Mutating an antibody Fv against a Persicobacter Fic family protein

The target is a Fic family protein from Persicobacter, possibly a single domain of it: MRKFTYLSKASLLEIQATSINRFGGLHGIKSPEHEGLIDSVLSHIQNDDYYPDLVSKSTFLYWSLIKNHCFQDGNKRVALASVISFWFGNGVDPDRISDFVRDQGANLTENIAGGKVEREELYQIIAKVLDEPSAMQ

The starting Fv, numbered sequentially along each chain, is: VH: EVQLVQSGAEVKKPGESLKISCKGSGYTFTFYLIGWVRQMPGKGLEWMGIIQPGRSRTRYSPSFQGQVTISADKSISTAYLQWSSLKASDTAMYYCARFNPLDPGFDFWGQGTLVTVSS VL: DIQMTQSPSSLSASVGDRVTITCRASQSIYNFLNWYQQKPGKAPKLLIYAASSLQSGVPSRFSGSGSGTDFTLTISSLQPEDFATYYCQQSNGDPQTFGQGTKVEVK

Backbone model:
């Protein structure tokens, strides 16, 4: 069974704080209900029955952080930084991460939030970044 | 449009085998899971199990483990539910449903396949 | 296994009534709670996912709330087409489990 390194809630809060310190805005999670959504994502991503590989786990993480809007500010930046951190912690080639940030980055996050990129396209983009065969093709 | 089209109603005798199908269209089949749900006459919904067609990974409810086989053929976007030896107690409506792993839930359902098992 | 208990098992209501159905999980399922509507002879239809998110095409009179173990489906003003059976379902862990259903009938 393949093992993965997962983000913690503390890691997400640190990522958010860094974003806020650099770009401004309000620190923290919106409400106890939104903290529950963060707990939900961080628990469910570990379910290998639904998310058996890095592609599926990354897609779930990125999608959920964008759609749930759990932080006071910086939600899009946190989503991007979190998935990048998840990839780094799981041994993804740094050159592939750099290429993704340069080529897709904030535009992809904006397009997911705006509904211009759907879940199937996101799966394919992430599979390409991770250089993993997608069983979804 | 997303559609799940199931095979037609079946009338069978105890001890016979059966394989029913669920064909997905209007979406990329391997991006979603397919679950099977039983509804006995006049009763509620029972989760039987789920398959990830892209990985051919199947999980079963303990109540159905060893009682049915769930499979998929991704080349034709089709999931299957099958019995090697039907019992009268298998008489029920069987639904397939698409499971959305990004927003976990069954967002589209097949029309159902009525299976009647009687001597 | 996570047990899902719906309340009530049935209710009688009139068009225009506010209807509330509750669902309790035997352990925390966070927000992985879905609501389905089923009419006689038809497949279930997803209404609410993630406890409170309205599925596309579902009228805004339907709403969901709750997290952890206690969840509520509310129909703010019952319409004739809303007489049906409603199921909650947890998608937090396997086996995924449904509540026993709540039948909403004409008073």
């Amino acid at each position: 069974m393949r093992k993965f390194t997962y983000l913690s809630k503390a890691s997400l809060l640190e990522i958010q704080a860094t974003s806020i310190n650099r770009f401004g805005g309000l620190h923290g999670i919106k409400s106890p209900e939104h903290e529950g959504l963060i707990d939900s994502v961080l628990s469910h991503i570990q379910n290998d029955d639904y998310y058996p590989d890095l592609v599926s786990k990354s897609t779930f993480l990125y999608w959920s952080l964008i759609k749930n809007h759990c932080f006071q500010d910086g939600n899009k930046r946190v989503a991007l930084a979190s998935v990048i951190s998840f990839w780094f912690g799981n041994g993804v080639d740094p050159d592939r991460i750099s290429d993704f940030v340069r080529d897709q980055g904030a535009n992809l996050t904006e397009n997911i939030a705006g509904g211009k990129v759907e879940r199937e396209e996101l799966y394919q983009i992430i599979a390409k970044v991770l250089d993993e065969p997608s069983a979804m093709q | 449009e997303v559609q799940l089209v199931q095979s037609g109603a079946e009338v069978k005798k105890p001890g016979e085998s059966l394989k029913i199908s669920c064909k997905g269209s209007g979406y990329t089949f391997t991006f979603y899971l397919i679950g099977w749900v039983r509804q006995m006459p006049g009763k509620g919904l029972e989760w039987m199990g789920i398959i990830q067609p892209g990985r051919s990974r199947t999980r079963y409810s303990p109540s159905f483990q060893g009682q049915v086989t769930i499979s998929a053929d991704k080349s034709i976007s089709t999931a299957y539910l099958q019995w090697s030896s039907l019992k009268a107690s298998d008489t029920a409506m069987y639904y397939c449903a698409r499971f959305n792993p990004l927003d976990p839930g069954f967002d589209f359902w097949g029309q159902g396949t009525l299976v009647t098992v009687s001597s | 296994d996570i047990q899902m208990t719906q309340s009530p098992s049935s209710l009688s209501a009139s068009v225009g009534d506010r209807v509330t159905i509750t669902c309790r999980a035997s352990q925390s399922i966070y927000n992985f709670l879905n609501w389905y509507q089923q009419k006689p002879g038809k497949a279930p239809k997803l209404l609410i996912y993630a406890a409170s998110s309205l599925q596309s095409g579902v009228p805004s009179r339907f709403s969901g709330s709750g997290s952890g173990t206690d969840f509520t489906l509310t129909i703010s003003s019952l319409q004739p087409e809303d007489f049906a059976t409603y199921y909650c379902q947890q998608s937090n862990g396997d086996p995924q489990t449904f509540g026993q259903g709540t039948k909403v009938e004409v008073k």

All structures and binding effects described here are computed predictions, not measurements.

The first mutant, H:P104A + L:Y30R + L:S91Y, is inferior by the score to the starting parent. (H: and L: mark the heavy and light chains; unprefixed residues are the target's.) In the parent, L:Tyr30 lies against Asp39, Ser40 and Ser43, while H:Pro104 and L:Ser91 only graze the area around His44. The mutant has no reliable pose, so the three mutations can't be judged separately.

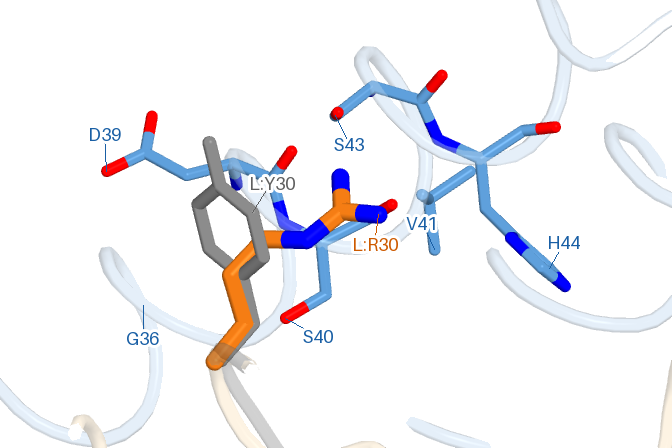
L:Y30R near Asp39, Ser40 and Ser43, with the mutant laid onto the parent's pose, the old side chain gray, the new one orange and the target's residues blue. In every panel, a dashed line is a polar contact in that particular model; the text follows the consensus of the predictions, so the two can differ.

H:P101G + L:Y30F + L:D94E also scores as inferior. The backbone of H:Pro101 hydrogen-bonds to Tyr51, and L:Asp94 hydrogen-bonds to Tyr50 despite the like charge of Asp49 nearby. Glycine may loosen CDR-H3, glutamate keeps the charge on a longer arm, and L:Phe30 lacks a hydroxyl, but the model can't place this mutant confidently and the cause stays open.

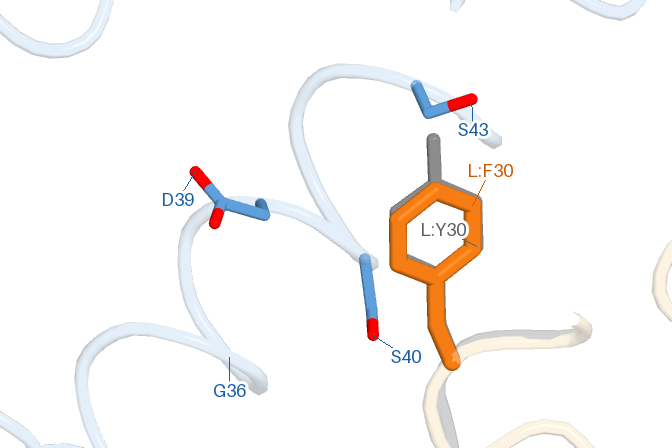
L:Y30F near Asp39, Ser40 and Ser43, with the mutant laid onto the parent's pose.

With H:N100W the score is essentially unchanged, and the parent stays. This CDR-H3 position trades a hydrogen bond to Arg119 for packing against it. Elsewhere H:Leu33 and H:Ile50 reach Tyr50, while H:Tyr32 loses its own bond to Arg119. The gains and losses seem to cancel.

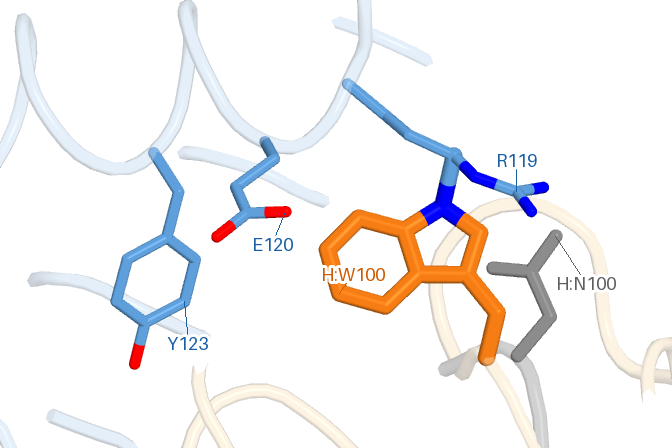
H:N100W with Arg119, Glu120 and Tyr123.

H:T30W is far superior by the score and becomes the parent. In CDR-H1, the threonine offers a hydrogen bond to the backbone of Met136, whereas the tryptophan spreads over Tyr123, Gln124, Met136 and Gln137. H:Arg55 also gains a hydrogen bond to Tyr123. The broad indole probably covers enough surface to outweigh the losses, which include the salt bridge from H:Arg59 to Asp49.

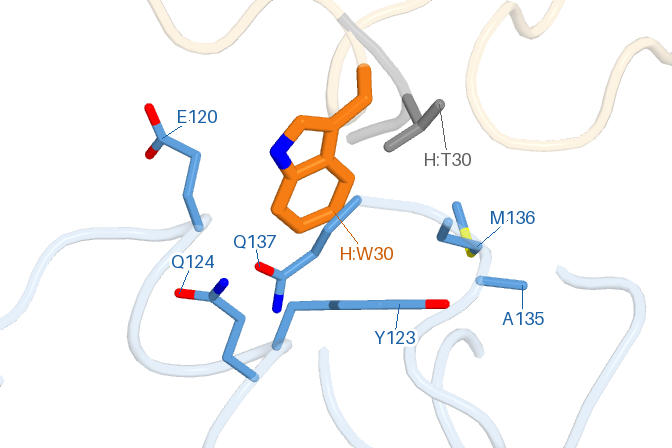
H:T30W with Tyr123, Gln124, Met136 and Gln137.

The score puts H:L102H far below the parent. H:Leu102, in CDR-H3, nestles among Thr59, Phe60, Trp63 and Arg119, and with histidine there is no dependable pose. The likely reason is that this largely hydrophobic pocket suits an aliphatic side chain and offers little to a polar ring that needs hydrogen-bond partners.

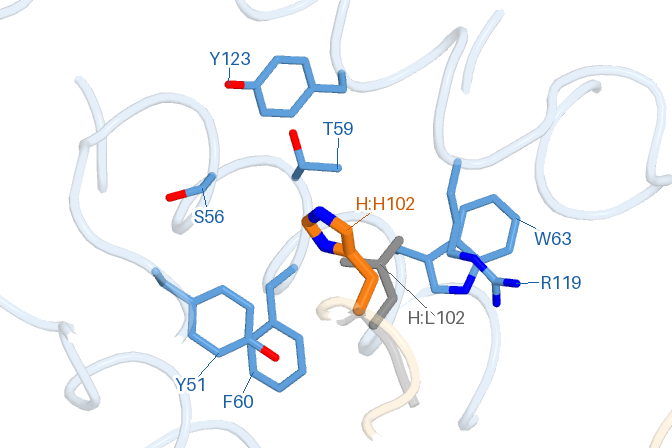
H:L102H with Thr59, Phe60, Trp63 and Arg119.

H:F31L comes out inferior. The CDR-H1 phenylalanine contacts Arg119, Glu120 and Tyr123, and the smaller leucine keeps only Glu120 and Tyr123. Although packing on Tyr50 improves, H:Trp30 slips off Tyr123 and Gln124, and H:Arg55 loses its salt bridge to Asp53. The cost may lie as much in these neighbors as in the missing ring.

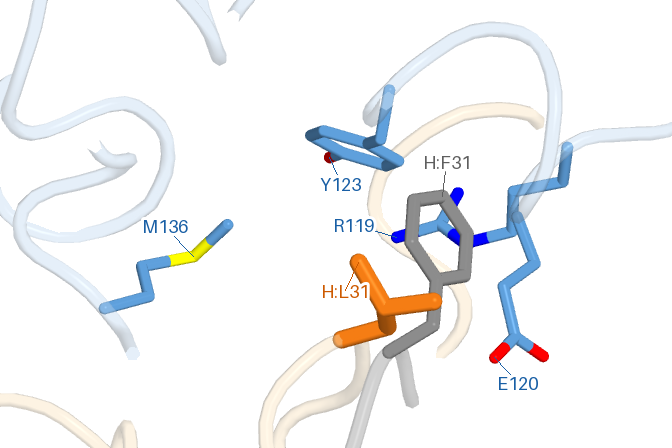
H:F31L with Arg119, Glu120 and Tyr123.

H:F31L + H:R55Y is superior to the parent, and both mutations carry forward. H:Leu31 again touches Glu120 and Tyr123. In CDR-H2, H:Arg55 has a salt bridge to Asp53, a hydrogen bond to Tyr123 and packing with Pro52 and Met136. The tyrosine lies against Pro52, Asp53, Ala135 and Met136, hydrogen-bonding to Asp53 and the Ala135 backbone.

Since H:F31L alone is inferior, H:R55Y makes the difference, at least alongside leucine. A ring with a hydroxyl plausibly serves both the nonpolar surface and the acid here.

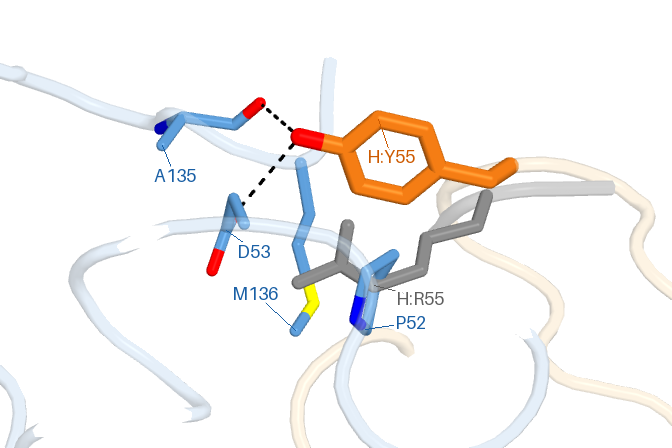
H:R55Y with Pro52, Asp53, Ala135 and Met136, with the old binder laid onto the new pose.

H:L102W is inferior by the score. Tryptophan keeps leucine's contacts with Thr59, Trp63 and Arg119, and reaches Tyr123, but loses Phe60. It holds a pose, unlike histidine, yet is probably too bulky to sit as leucine does. Filling this pocket seems to depend on shape as well as hydrophobicity.

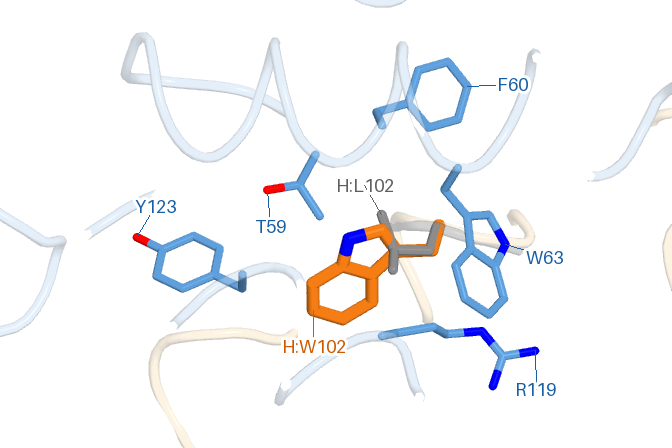
H:L102W with Thr59, Phe60, Trp63, Arg119 and Tyr123.

Next, H:L31N + L:S91G + L:D94N scores as far inferior. It puts a polar amide where H:Leu31 meets Glu120 and Tyr123, strips the side chain from L:Ser91 near His44, and neutralizes L:Asp94, which packs and hydrogen-bonds with Tyr50. No trustworthy pose emerges, so the contacts can't say which change matters most.

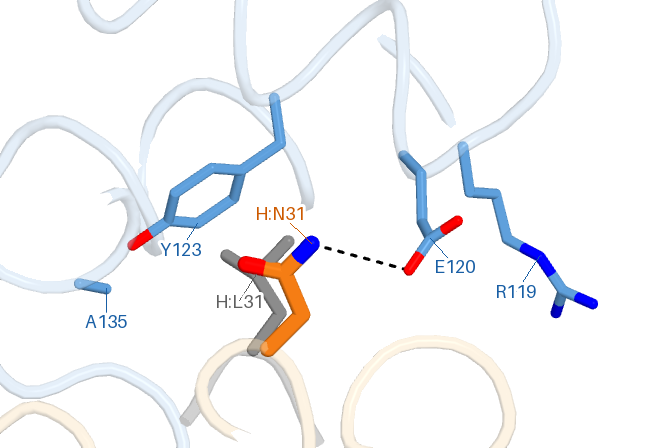
H:L31N with Arg119, Glu120 and Tyr123.

For H:R57P + H:L102P + L:F32V, the result is again far inferior. The mutations remove H:Arg57's salt bridge to Asp49, the pocket-filling leucine, and the L:Phe32 ring that rests on Leu37 and His44. Two new prolines could also distort the loops. Any of these might explain why the model finds no convincing pose.

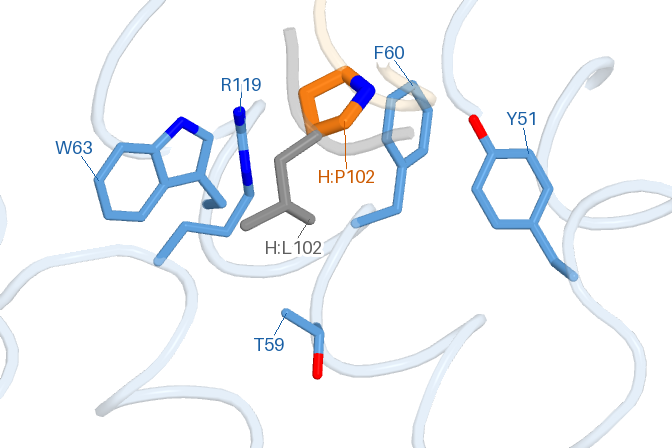
H:L102P with Thr59, Phe60, Trp63 and Arg119.

H:R57Y on its own is inferior to the parent. The tyrosine still lies against Asp48 and Asp49 and adds Pro52, but it can't form arginine's salt bridge to Asp49. The same swap that helps at H:55 costs something here, presumably because charge matters more than extra packing beside two adjacent aspartates.

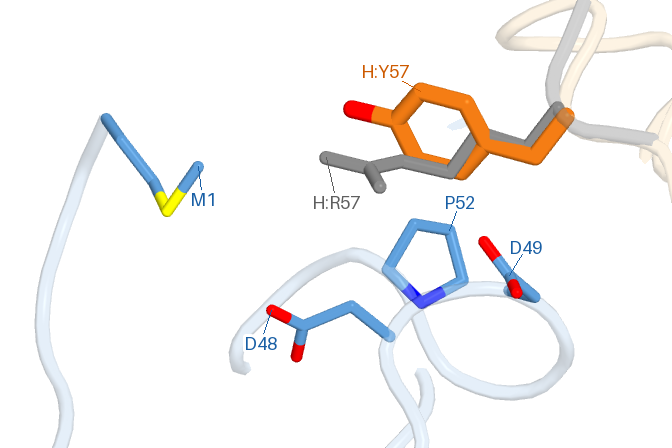
H:R57Y with Asp48, Asp49 and Pro52.

By the score, H:W30T + H:G54Q + L:F32Y is superior, and it takes over as parent. By now H:Trp30 touches only Met136, which may be why it can be given up, and H:Gly54 merely brushes that residue. Neither replacement makes a lasting target contact.

In CDR-L1, L:Tyr32 keeps phenylalanine's packing on His44 and trades Leu37 for packing and a hydrogen bond with Ser40, while L:Asn92 shifts a hydrogen bond from Ser40 to His44. These polar contacts are a plausible source of the gain, but no mutant isolates them.

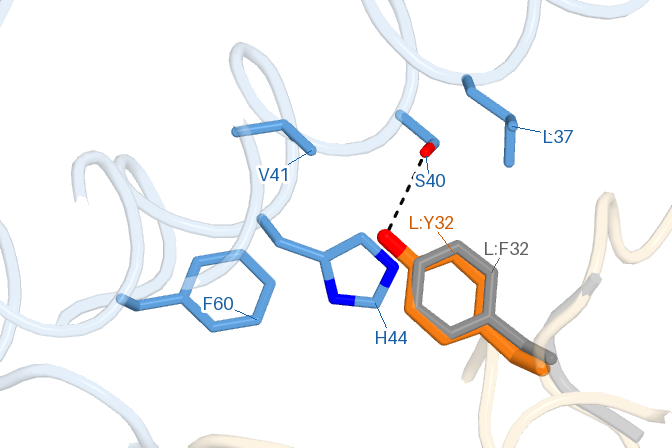
L:F32Y with Leu37, Ser40 and His44.

L:Y49R proves far inferior by the score. This framework tyrosine hardly touches Arg119, but arginine brings a positive charge close to it, and H:Asp103 loses its hydrogen bond to Trp63. Repulsion is the likely explanation, so even a marginal contact position can be sensitive to charge.

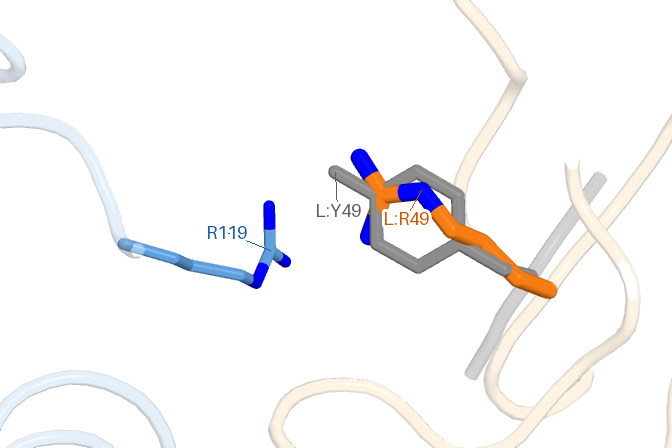
L:Y49R with Arg119.

H:L33V + H:D103G scores below the parent. H:Leu33 rests on Tyr50, which the shorter valine only skims. H:Asp103 packs and hydrogen-bonds with Trp63 and forms a salt bridge to Arg119, whereas glycine manages just a backbone hydrogen bond to Arg119. CDR-H1 also rearranges around Glu120 and Tyr123. Both mutations shed contacts, so either could be responsible.

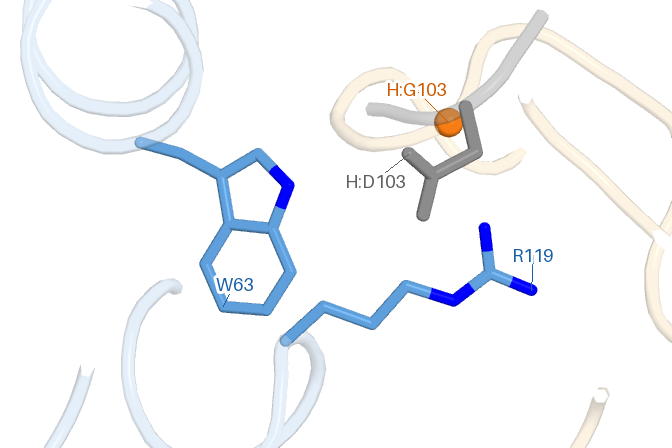
H:D103G with Trp63 and Arg119.

H:L33F + H:R59K is likewise inferior. Phenylalanine contacts Tyr50 as leucine does. Lysine preserves the salt bridge to Asp49 but loses H:Arg59's packing on Asp49 and Tyr50, and contacts from H:Arg57 to Asp48 and H:Pro101 to Tyr51 also go. Arginine's flat guanidinium may provide more than charge, though the larger ring at H:33 could equally be disturbing the fit.

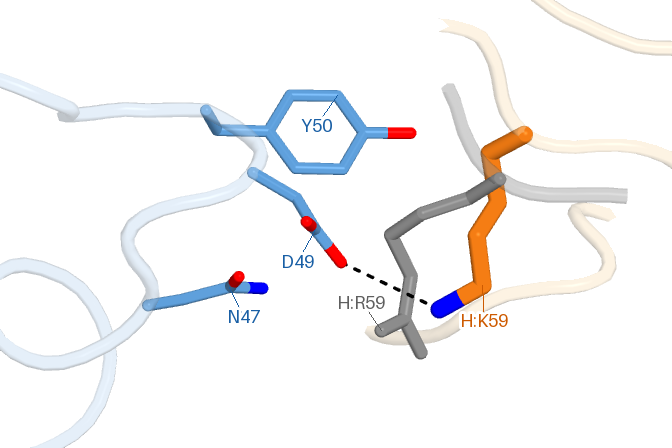
H:R59K with Asp49 and Tyr50.

The best design overall is therefore the parent produced by H:W30T + H:G54Q + L:F32Y. It has a confidently predicted interface and is far superior by the score to the start. With H:Thr30 restored, its net changes are H:F31L + H:G54Q + H:R55Y + L:F32Y.

Its sequence is: VH: EVQLVQSGAEVKKPGESLKISCKGSGYTFTLYLIGWVRQMPGKGLEWMGIIQPQYSRTRYSPSFQGQVTISADKSISTAYLQWSSLKASDTAMYYCARFNPLDPGFDFWGQGTLVTVSS VL: DIQMTQSPSSLSASVGDRVTITCRASQSIYNYLNWYQQKPGKAPKLLIYAASSLQSGVPSRFSGSGSGTDFTLTISSLQPEDFATYYCQQSNGDPQTFGQGTKVEVK

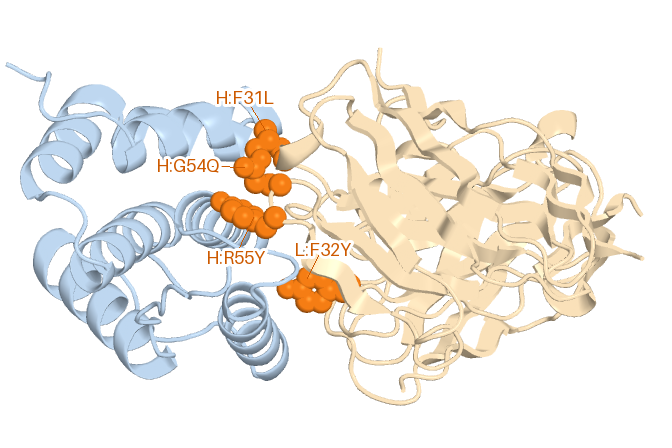
The whole final complex, with the target pale blue, the binder pale orange and the side chains that differ from the start as orange spheres.

For this target, the predictions favor leucine at H:102, in the pocket formed by Thr59, Phe60, Trp63, Arg119 and Tyr123. Next to it, the best design keeps the acidic H:Asp103 paired with Arg119 and Trp63. At the loop from Asp48 to Asp53, they favor arginine at H:57 and, less conclusively, H:59 for Asp49, with tyrosine at H:55 for Pro52 and Asp53. Tyr50 is met by hydrophobic H:Leu33, H:Ile50 and H:Phe99, and by hydrogen bonds from L:Asp94 and L:Gln96.

Toward the edges, the modelled interface uses a hydrophobic residue at H:31 against Glu120 and Tyr123, and L:Tyr32 with L:Asn92 against Ser40 and His44. Tryptophan at H:30 helps while it covers a broad patch, but appears dispensable once its neighbors change. The predictions argue against a polar or oversized ring at H:102, losing the positive charge at H:57, and adding one beside Arg119.